The target is the capsular polysaccharide export system protein KpsS, from Burkholderiaceae.

Target sequence: MAVRTLLRGRHHRQSEAVTRELLDCGRPYYLFPLQLNSDAQIIVHSPFDGVRDAIDQVIRSFAKHASQDATLVIKNHPFDTGLIEYRRFAMSLARAAGIDGRLRFIDSGHLPTLLQFSRGVVVVNSTVGLSALHHERPLMALGTAIYNMRGLTWQGGLDDFWSNSEPPNMVLYHAFLDYVMHHTQINGDFYTHTGIAMAVKGAVDRLDCVDA

Starting minibinder, 72 residues: SEEEAKEFMKKFKKNPELLDALDLTKLLVARSGNEEAKKKLKKFLRRMADYAEKVEGNIALRDYFEDALYFF

The predicted pose of the binder on its target:
């Protein structure tokens, strides 16, 4: 006899505890989800500059320009093999800027909930930015991204983001998604230029068939 | 199957950009209103989450795949 609900009930994720602690604190926070160096469009020959540079820029800007009652939450990427290095780097910068009590570096946390209740989100060009738009969060993209445009992301400087950011235009966001969907269906370029998404879709279809 | 989940996990580790493709795919499927595509993607995400936790002991990847389910 198996109790399948027991498996779900024993799903005590550390990420839920971290998320609950942040929400129970009641302080507003900005979320900075990290991405891999390759995803940050870093030159292959100097892979650490993009992520480290982004952490440096965000911490310095937050320390100087964000409201004193706000927290900066930096969430590590699940595939990141340099977790300890980014944590030490970020905490060192926070200490030097006098904000080590206002910075949280987490390697876990329920990302949808963290996005939903954030005051704003900063990314370089990660697809987590699209998830932030889905949750109607003010978003700053530091780098080039297909969603980085007026009406979806903050177009001013990072220093002004903390006090002047606005939520995305959701009509525009949905039109953007509709455009991407139609482009991939009609043009066929999605299969040839971004065949990775079709490989993922094909995998989903195969797993479904294997279950039969 | 577990064998197919293992193969896709190898692909994700070898090509981390596939996670970005998965992220976009989930948003498009959620927006599409296609209930059959949603059902298929949910099933895939649950199996990858289970594999990540139970076979590899990788809680961060398990959380990644489970977090994607919140779009449905």

All structures here are computer models, and the effects on binding are predicted from them rather than measured.

The first variant swaps binder Glu53 to Ser, with no predicted effect on binding. Position 53 lies in helix 3, and neither side chain makes a lasting contact with the target. Binder Met9, Tyr64 and Phe65 settle against target Phe79 in this model, without apparent benefit. The starting design remains the reference, the best so far and the basis for the next swap.

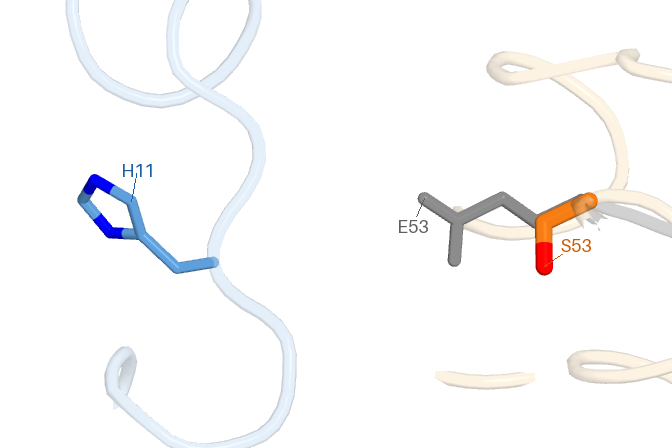
Binder Glu53 to Ser near target His11, with the old side chain in gray, the new one in orange and the target in blue. Only one of the repeated predictions is pictured each time, with dashes for its possible hydrogen bonds; a bond that most other predictions lack is treated as absent in the text.

Now, when it comes to binder Arg31 to Gln together with Tyr70 to Asp, predicted binding gets better. In helix 2, Arg31 lies against target His174, Leu177 and Met181 and forms a salt bridge with Asp178. Gln keeps that packing and trades the bridge for hydrogen bonds to Asp178 and to the side chain and backbone of His174. In helix 4, Tyr70 rests on target His110 and Pro112. Asp gives up the proline but hydrogen-bonds to His110 and pairs with target Arg13, despite the nearby negative charge of target Glu16. Better polar pairing at either site could explain the gain, and both swaps enter the reference.

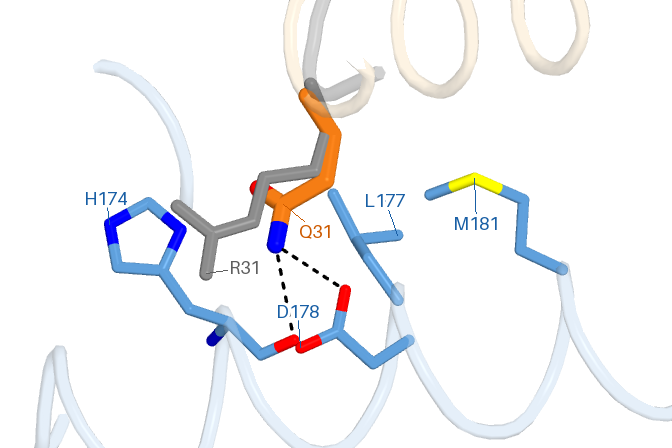
Binder Arg31 to Gln, with target His174, Leu177, Asp178 and Met181.

Binder Lys40 to Glu seems to enhance affinity in the model. This helix 3 residue leaves target Asp208 to lie against His193 and Ile196, making a hydrogen bond to the histidine. The whole binder shifts: its Phe8 moves from target Ala203 to Val200 and Val204, while its Leu18 and Ala21 come off Ile196. The carboxylate may favor this new seating by giving His193 a polar partner. Glu40 is carried forward.

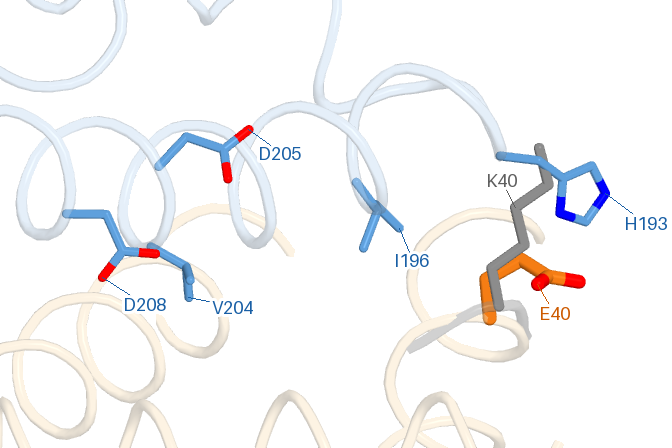
Binder Lys40 to Glu, with target His193, Ile196, Val204, Asp205 and Asp208.

Swapping Phe8 to Tyr, in helix 1, is predicted to render the binder more potent at binding the target. The Phe ring sits on target Val200, Lys201 and Val204, whereas Tyr lies against His193, and binder Ser32 regains an earlier contact with target Met181. The new hydroxyl has no evident hydrogen-bond partner, so the contacts leave the gain largely unexplained. Tyr8 joins the reference.

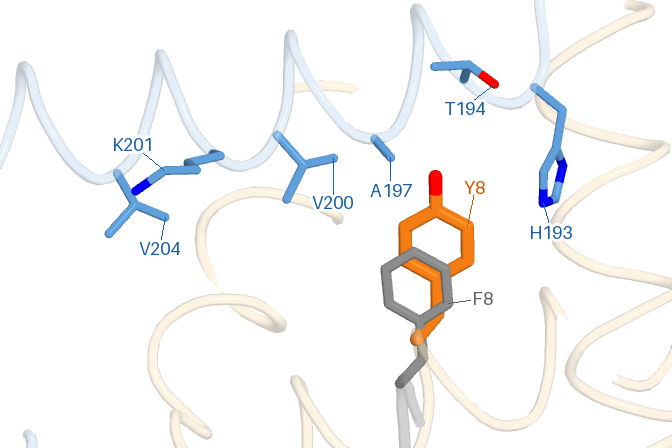
Binder Phe8 to Tyr, with target His193, Val200, Lys201 and Val204 among the residues shown.

As for Ala37 to Arg combined with Asp63 to Thr, the binder ends up binding far worse in the prediction. In helix 3, Ala37 touches target Phe190 and Tyr191, and the much longer Arg retains only Tyr191. In helix 4, Asp63 lies against target Arg13 and Ser15 and hydrogen-bonds to the backbone of Gln14 and Ser15, while Thr merely grazes His12 and Gly109. The binder moves, and its Glu66 and Asp67 lose their salt bridges to Arg13. Disruption of this polar network is a plausible cause, though the bulk of Arg37 may contribute. Neither swap is kept.

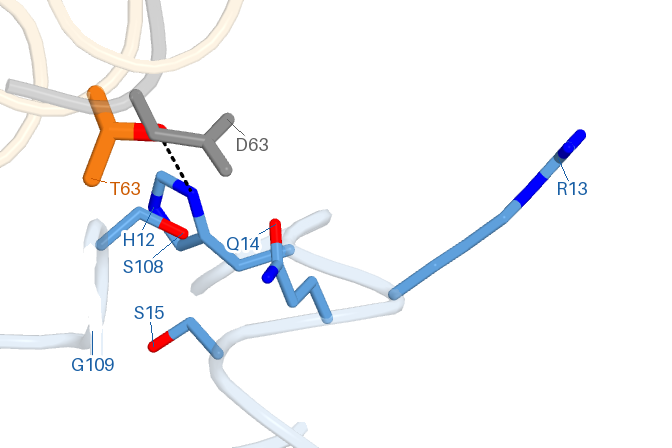
Binder Asp63 to Thr, with target His12, Arg13, Gln14, Ser15, Ser108 and Gly109.

The binder Lys39 to Glu variant is expected to keep the affinity of the reference. Neither residue holds on to the target from this helix 3 position, and added packing elsewhere, such as binder Phe71 on target Ser131, makes no clear difference. The same charge reversal probably matters next door at position 40 because that side chain reaches the target. Lys39 stays.

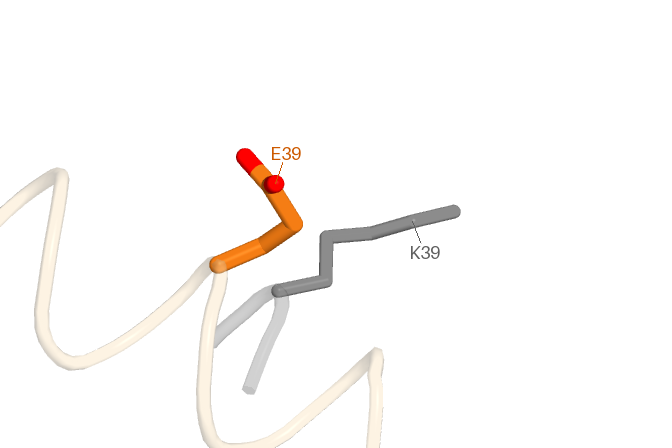
Binder Lys39 to Glu, with no target residue close enough to be drawn.

For binder Glu17 to Tyr, in helix 2, the predicted effect is strongly unfavorable. Glu17 sits near target Asp39, so removing its charge might be expected to relieve repulsion. Tyr, however, finds no real place to pack and only brushes target Asp208. These contacts do not account for so large a loss. The reference keeps Glu17.

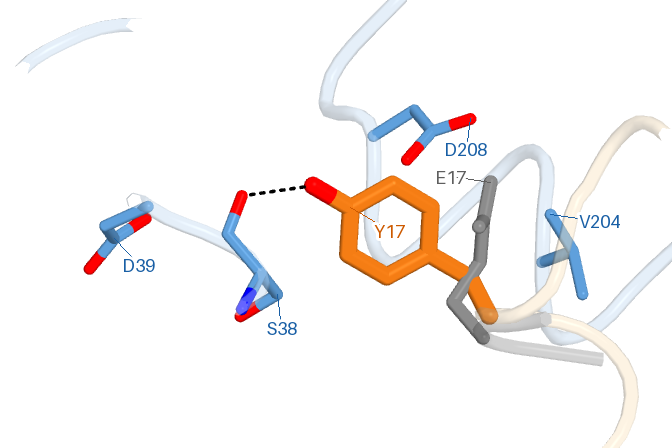
Binder Glu17 to Tyr, with target Ser38, Asp39, Val204 and Asp208.

When it comes to binder Leu24 to Phe, also in helix 2, modelled binding gets much worse. Leu rests on target Val180, and the larger ring additionally reaches Leu130 and Ile146. Meanwhile binder Asp20 loses its hydrogen bond to target Thr127, and binder Asp67 its salt bridge to target Arg13. The extra bulk may be accommodated only at the expense of polar contacts, which need more exact geometry. Leu24 is retained.

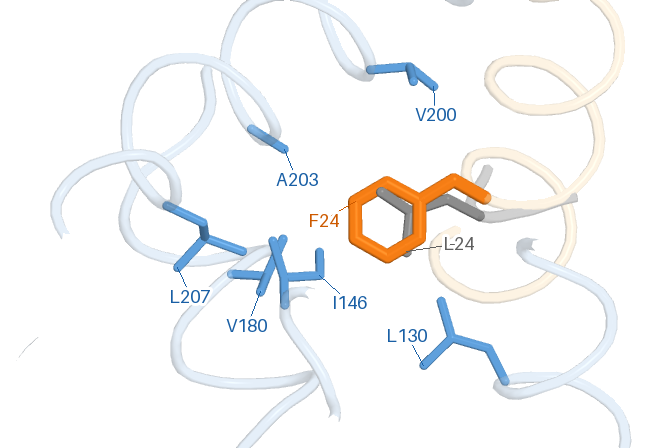
Binder Leu24 to Phe, with target residues including Leu130, Ile146 and Val180.

Binder Ala60 to Leu appears to enhance the computed affinity. In the reference, this helix 4 alanine has no persistent partner, whereas Leu is long enough to lie against Ser108 in a target loop. Binder Met9, Tyr64 and Phe65 also close around target Phe79. Those same contacts bring no benefit in the Glu53 to Ser variant, so the added reach of Leu is the likelier explanation. Leu60 becomes part of the reference.

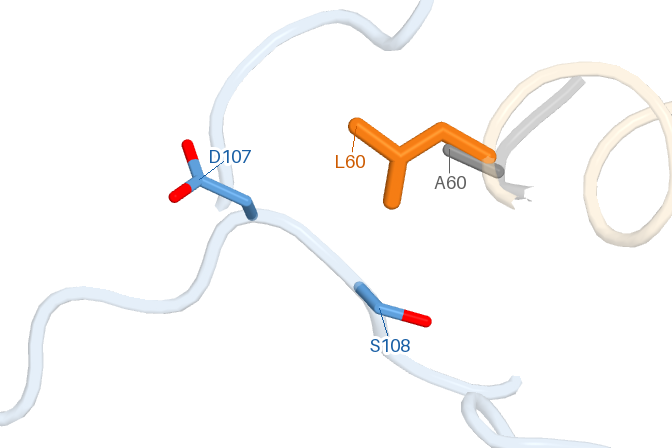
Binder Ala60 to Leu, with target Asp107 and Ser108.

Swapping Leu28 to Ile leaves the binder neither more nor less potent in the prediction. From helix 2, Leu spans target Leu177, Val180 and Met181. Ile keeps only Met181, and binder Glu40 loses its packing against target His193. This hydrophobic patch seems to tolerate a different shape of the same size. With nothing gained, Leu28 remains.

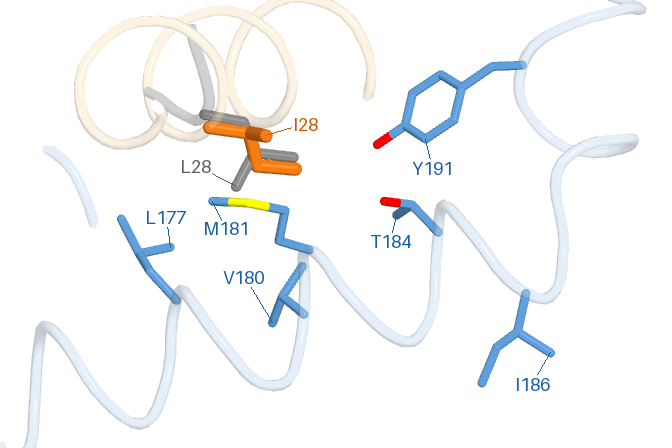
Binder Leu28 to Ile, with target residues including Leu177, Val180 and Met181.

As for Glu66 to Lys together with Asp70 to Thr, both in helix 4, the binder ends up with weaker predicted binding. Both acids form salt bridges with target Arg13 in the reference. Lys66 finds no stable partner, and Thr70 keeps the hydrogen bond and packing with target His110 but loses the bridge. Binder Asp63 also lets go of Arg13 and the neighboring backbone. Removing negative charge around an arginine is a reasonable explanation, although the cost cannot be divided between the swaps. Both are dropped.

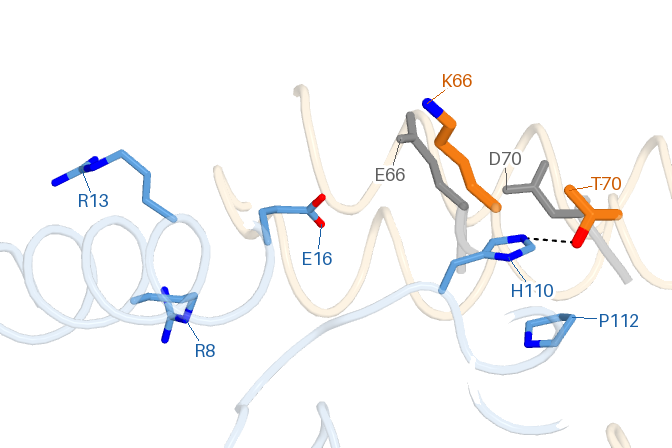
Binder Glu66 to Lys and Asp70 to Thr, with target Arg8, Arg13, Glu16, His110 and Pro112.

The binder Met9 to Thr variant is predicted to lose a great deal of affinity. Met reaches from helix 1 to target Phe79, a contact the short, branched Thr does not maintain. Binder Tyr64 and Phe65 come away from that ring too, and binder Leu61 leaves target Pro78. The long, flexible methionine probably helps hold a hydrophobic cluster together around this loop. Met9 stays in the reference.

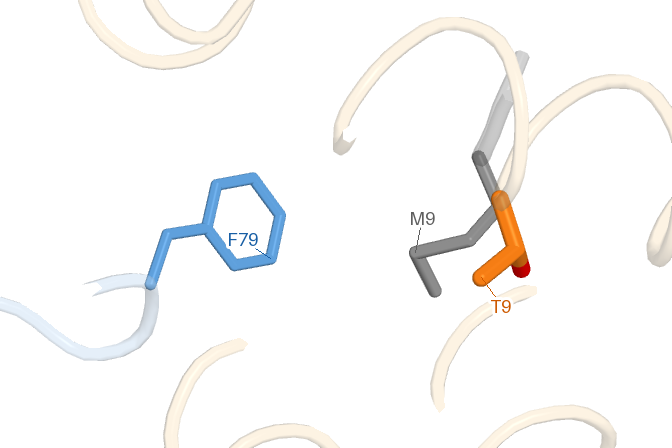
Binder Met9 to Thr, with target Phe79.

For binder Asp20 to Glu paired with Ile59 to Glu, the computed effect is favorable. In helix 2, Asp20 already touches and hydrogen-bonds to target Thr127. Glu, longer by a methylene, keeps those interactions, adds a hydrogen bond to the Thr127 backbone and reaches Ser126. In helix 4, Ile59 only skims target Gln14, and Glu59 has no regular partner. Elsewhere, binder Asp23 settles onto Thr127, binder Leu27 leaves target His134, and binder Arg62 approaches the like-charged target Arg13. The contacts point toward Glu20, but neither swap is tested alone. Both are carried forward.

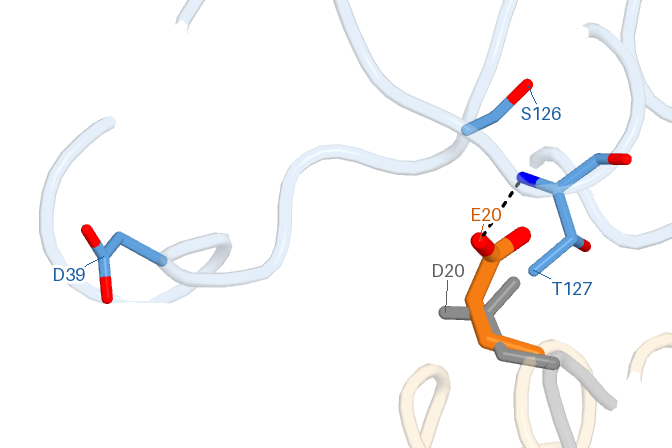
Binder Asp20 to Glu, with target Asp39, Ser126 and Thr127.

Now, with binder Glu20 to Thr and Phe44 to Ile, predicted binding gets far worse. Thr20 still touches target Thr127 but loses the hydrogen bonds and the contact with Ser126. In helix 3, Phe44 lies on target Val200, while the smaller Ile finds no steady hold. The binder shifts, and its Met9 and Lys13 come off target Phe79. Lost reach at either position could be responsible, and the reference is unchanged.

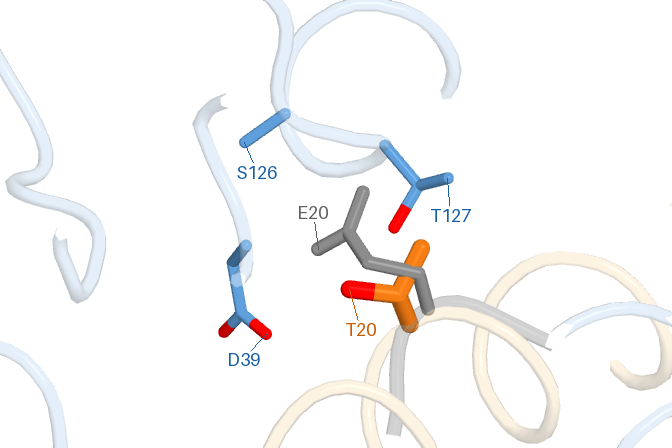
Binder Glu20 to Thr, with target Asp39, Ser126 and Thr127.

Binder Glu40 to Leu seems to diminish the modelled affinity. The side chain leaves target His193 for Val204, and the binder shifts again, with its Asp23 coming off target Thr127 while its Asp63 regains hydrogen bonds to the backbone of target Gln14 and Ser15. Both Lys and Leu fare worse than Glu here and both lie away from His193, which suggests that the acid helps seat helix 3 beside the histidine. Glu40 is kept.

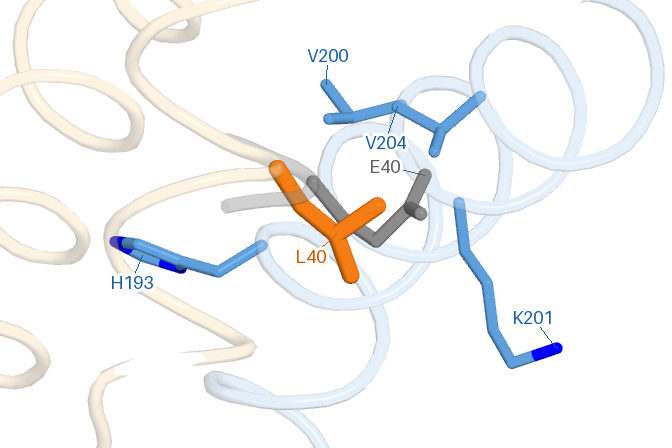
Binder Glu40 to Leu, with target His193, Val200, Lys201 and Val204.

The best design overall carries Phe8 to Tyr, Asp20 to Glu, Arg31 to Gln, Lys40 to Glu, Ile59 to Glu, Ala60 to Leu and Tyr70 to Asp. It is predicted to bind far better than the starting design, and its interface is modelled with confidence.

Final sequence: SEEEAKEYMKKFKKNPELLEALDLTKLLVAQSGNEEAKKELKKFLRRMADYAEKVEGNELLRDYFEDALDFF

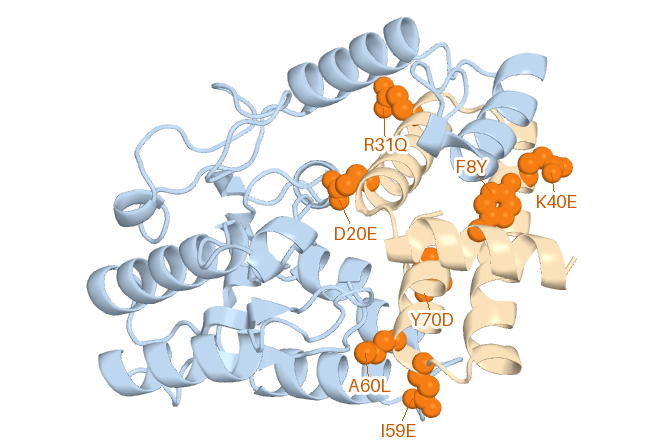
The whole final complex, with the target in pale blue, the binder in pale orange and the side chains that differ from the start as orange spheres.

Against KpsS, the predictions favor well-fitted hydrophobic packing alongside carefully placed acids. Binder Met9, Phe12, Leu19, Leu61, Tyr64 and Phe65 gather around target Phe79, and binder Leu60 extends to target Asp107 and Ser108. Along helix 2, medium aliphatic side chains at 24 and 28 suit the patch around target Val180 and Met181. Tyr is preferred to Phe at binder position 8, although in the final model its ring is back on target Val200 and Lys201, with binder Phe44 also on Val200.

On the polar side, the models favor Glu at binder position 40 beside target His193, and acids at 63, 66, 67 and 70 facing target Arg13 and the region around His110. Binder Glu20 hydrogen-bonds to target Thr127, and binder Gln31 to target His174 and Asp178, though the support for these and for the helix 4 acids comes from paired swaps and contacts alone. The predictions argue against Thr at binder position 9, Tyr at 17, Phe at 24 and Lys or Leu at 40, and against shortening 20 and 44 together or stripping the acids around target Arg13. The swaps tried at 39 and 53, which have no steady hold on the target, make little predicted difference.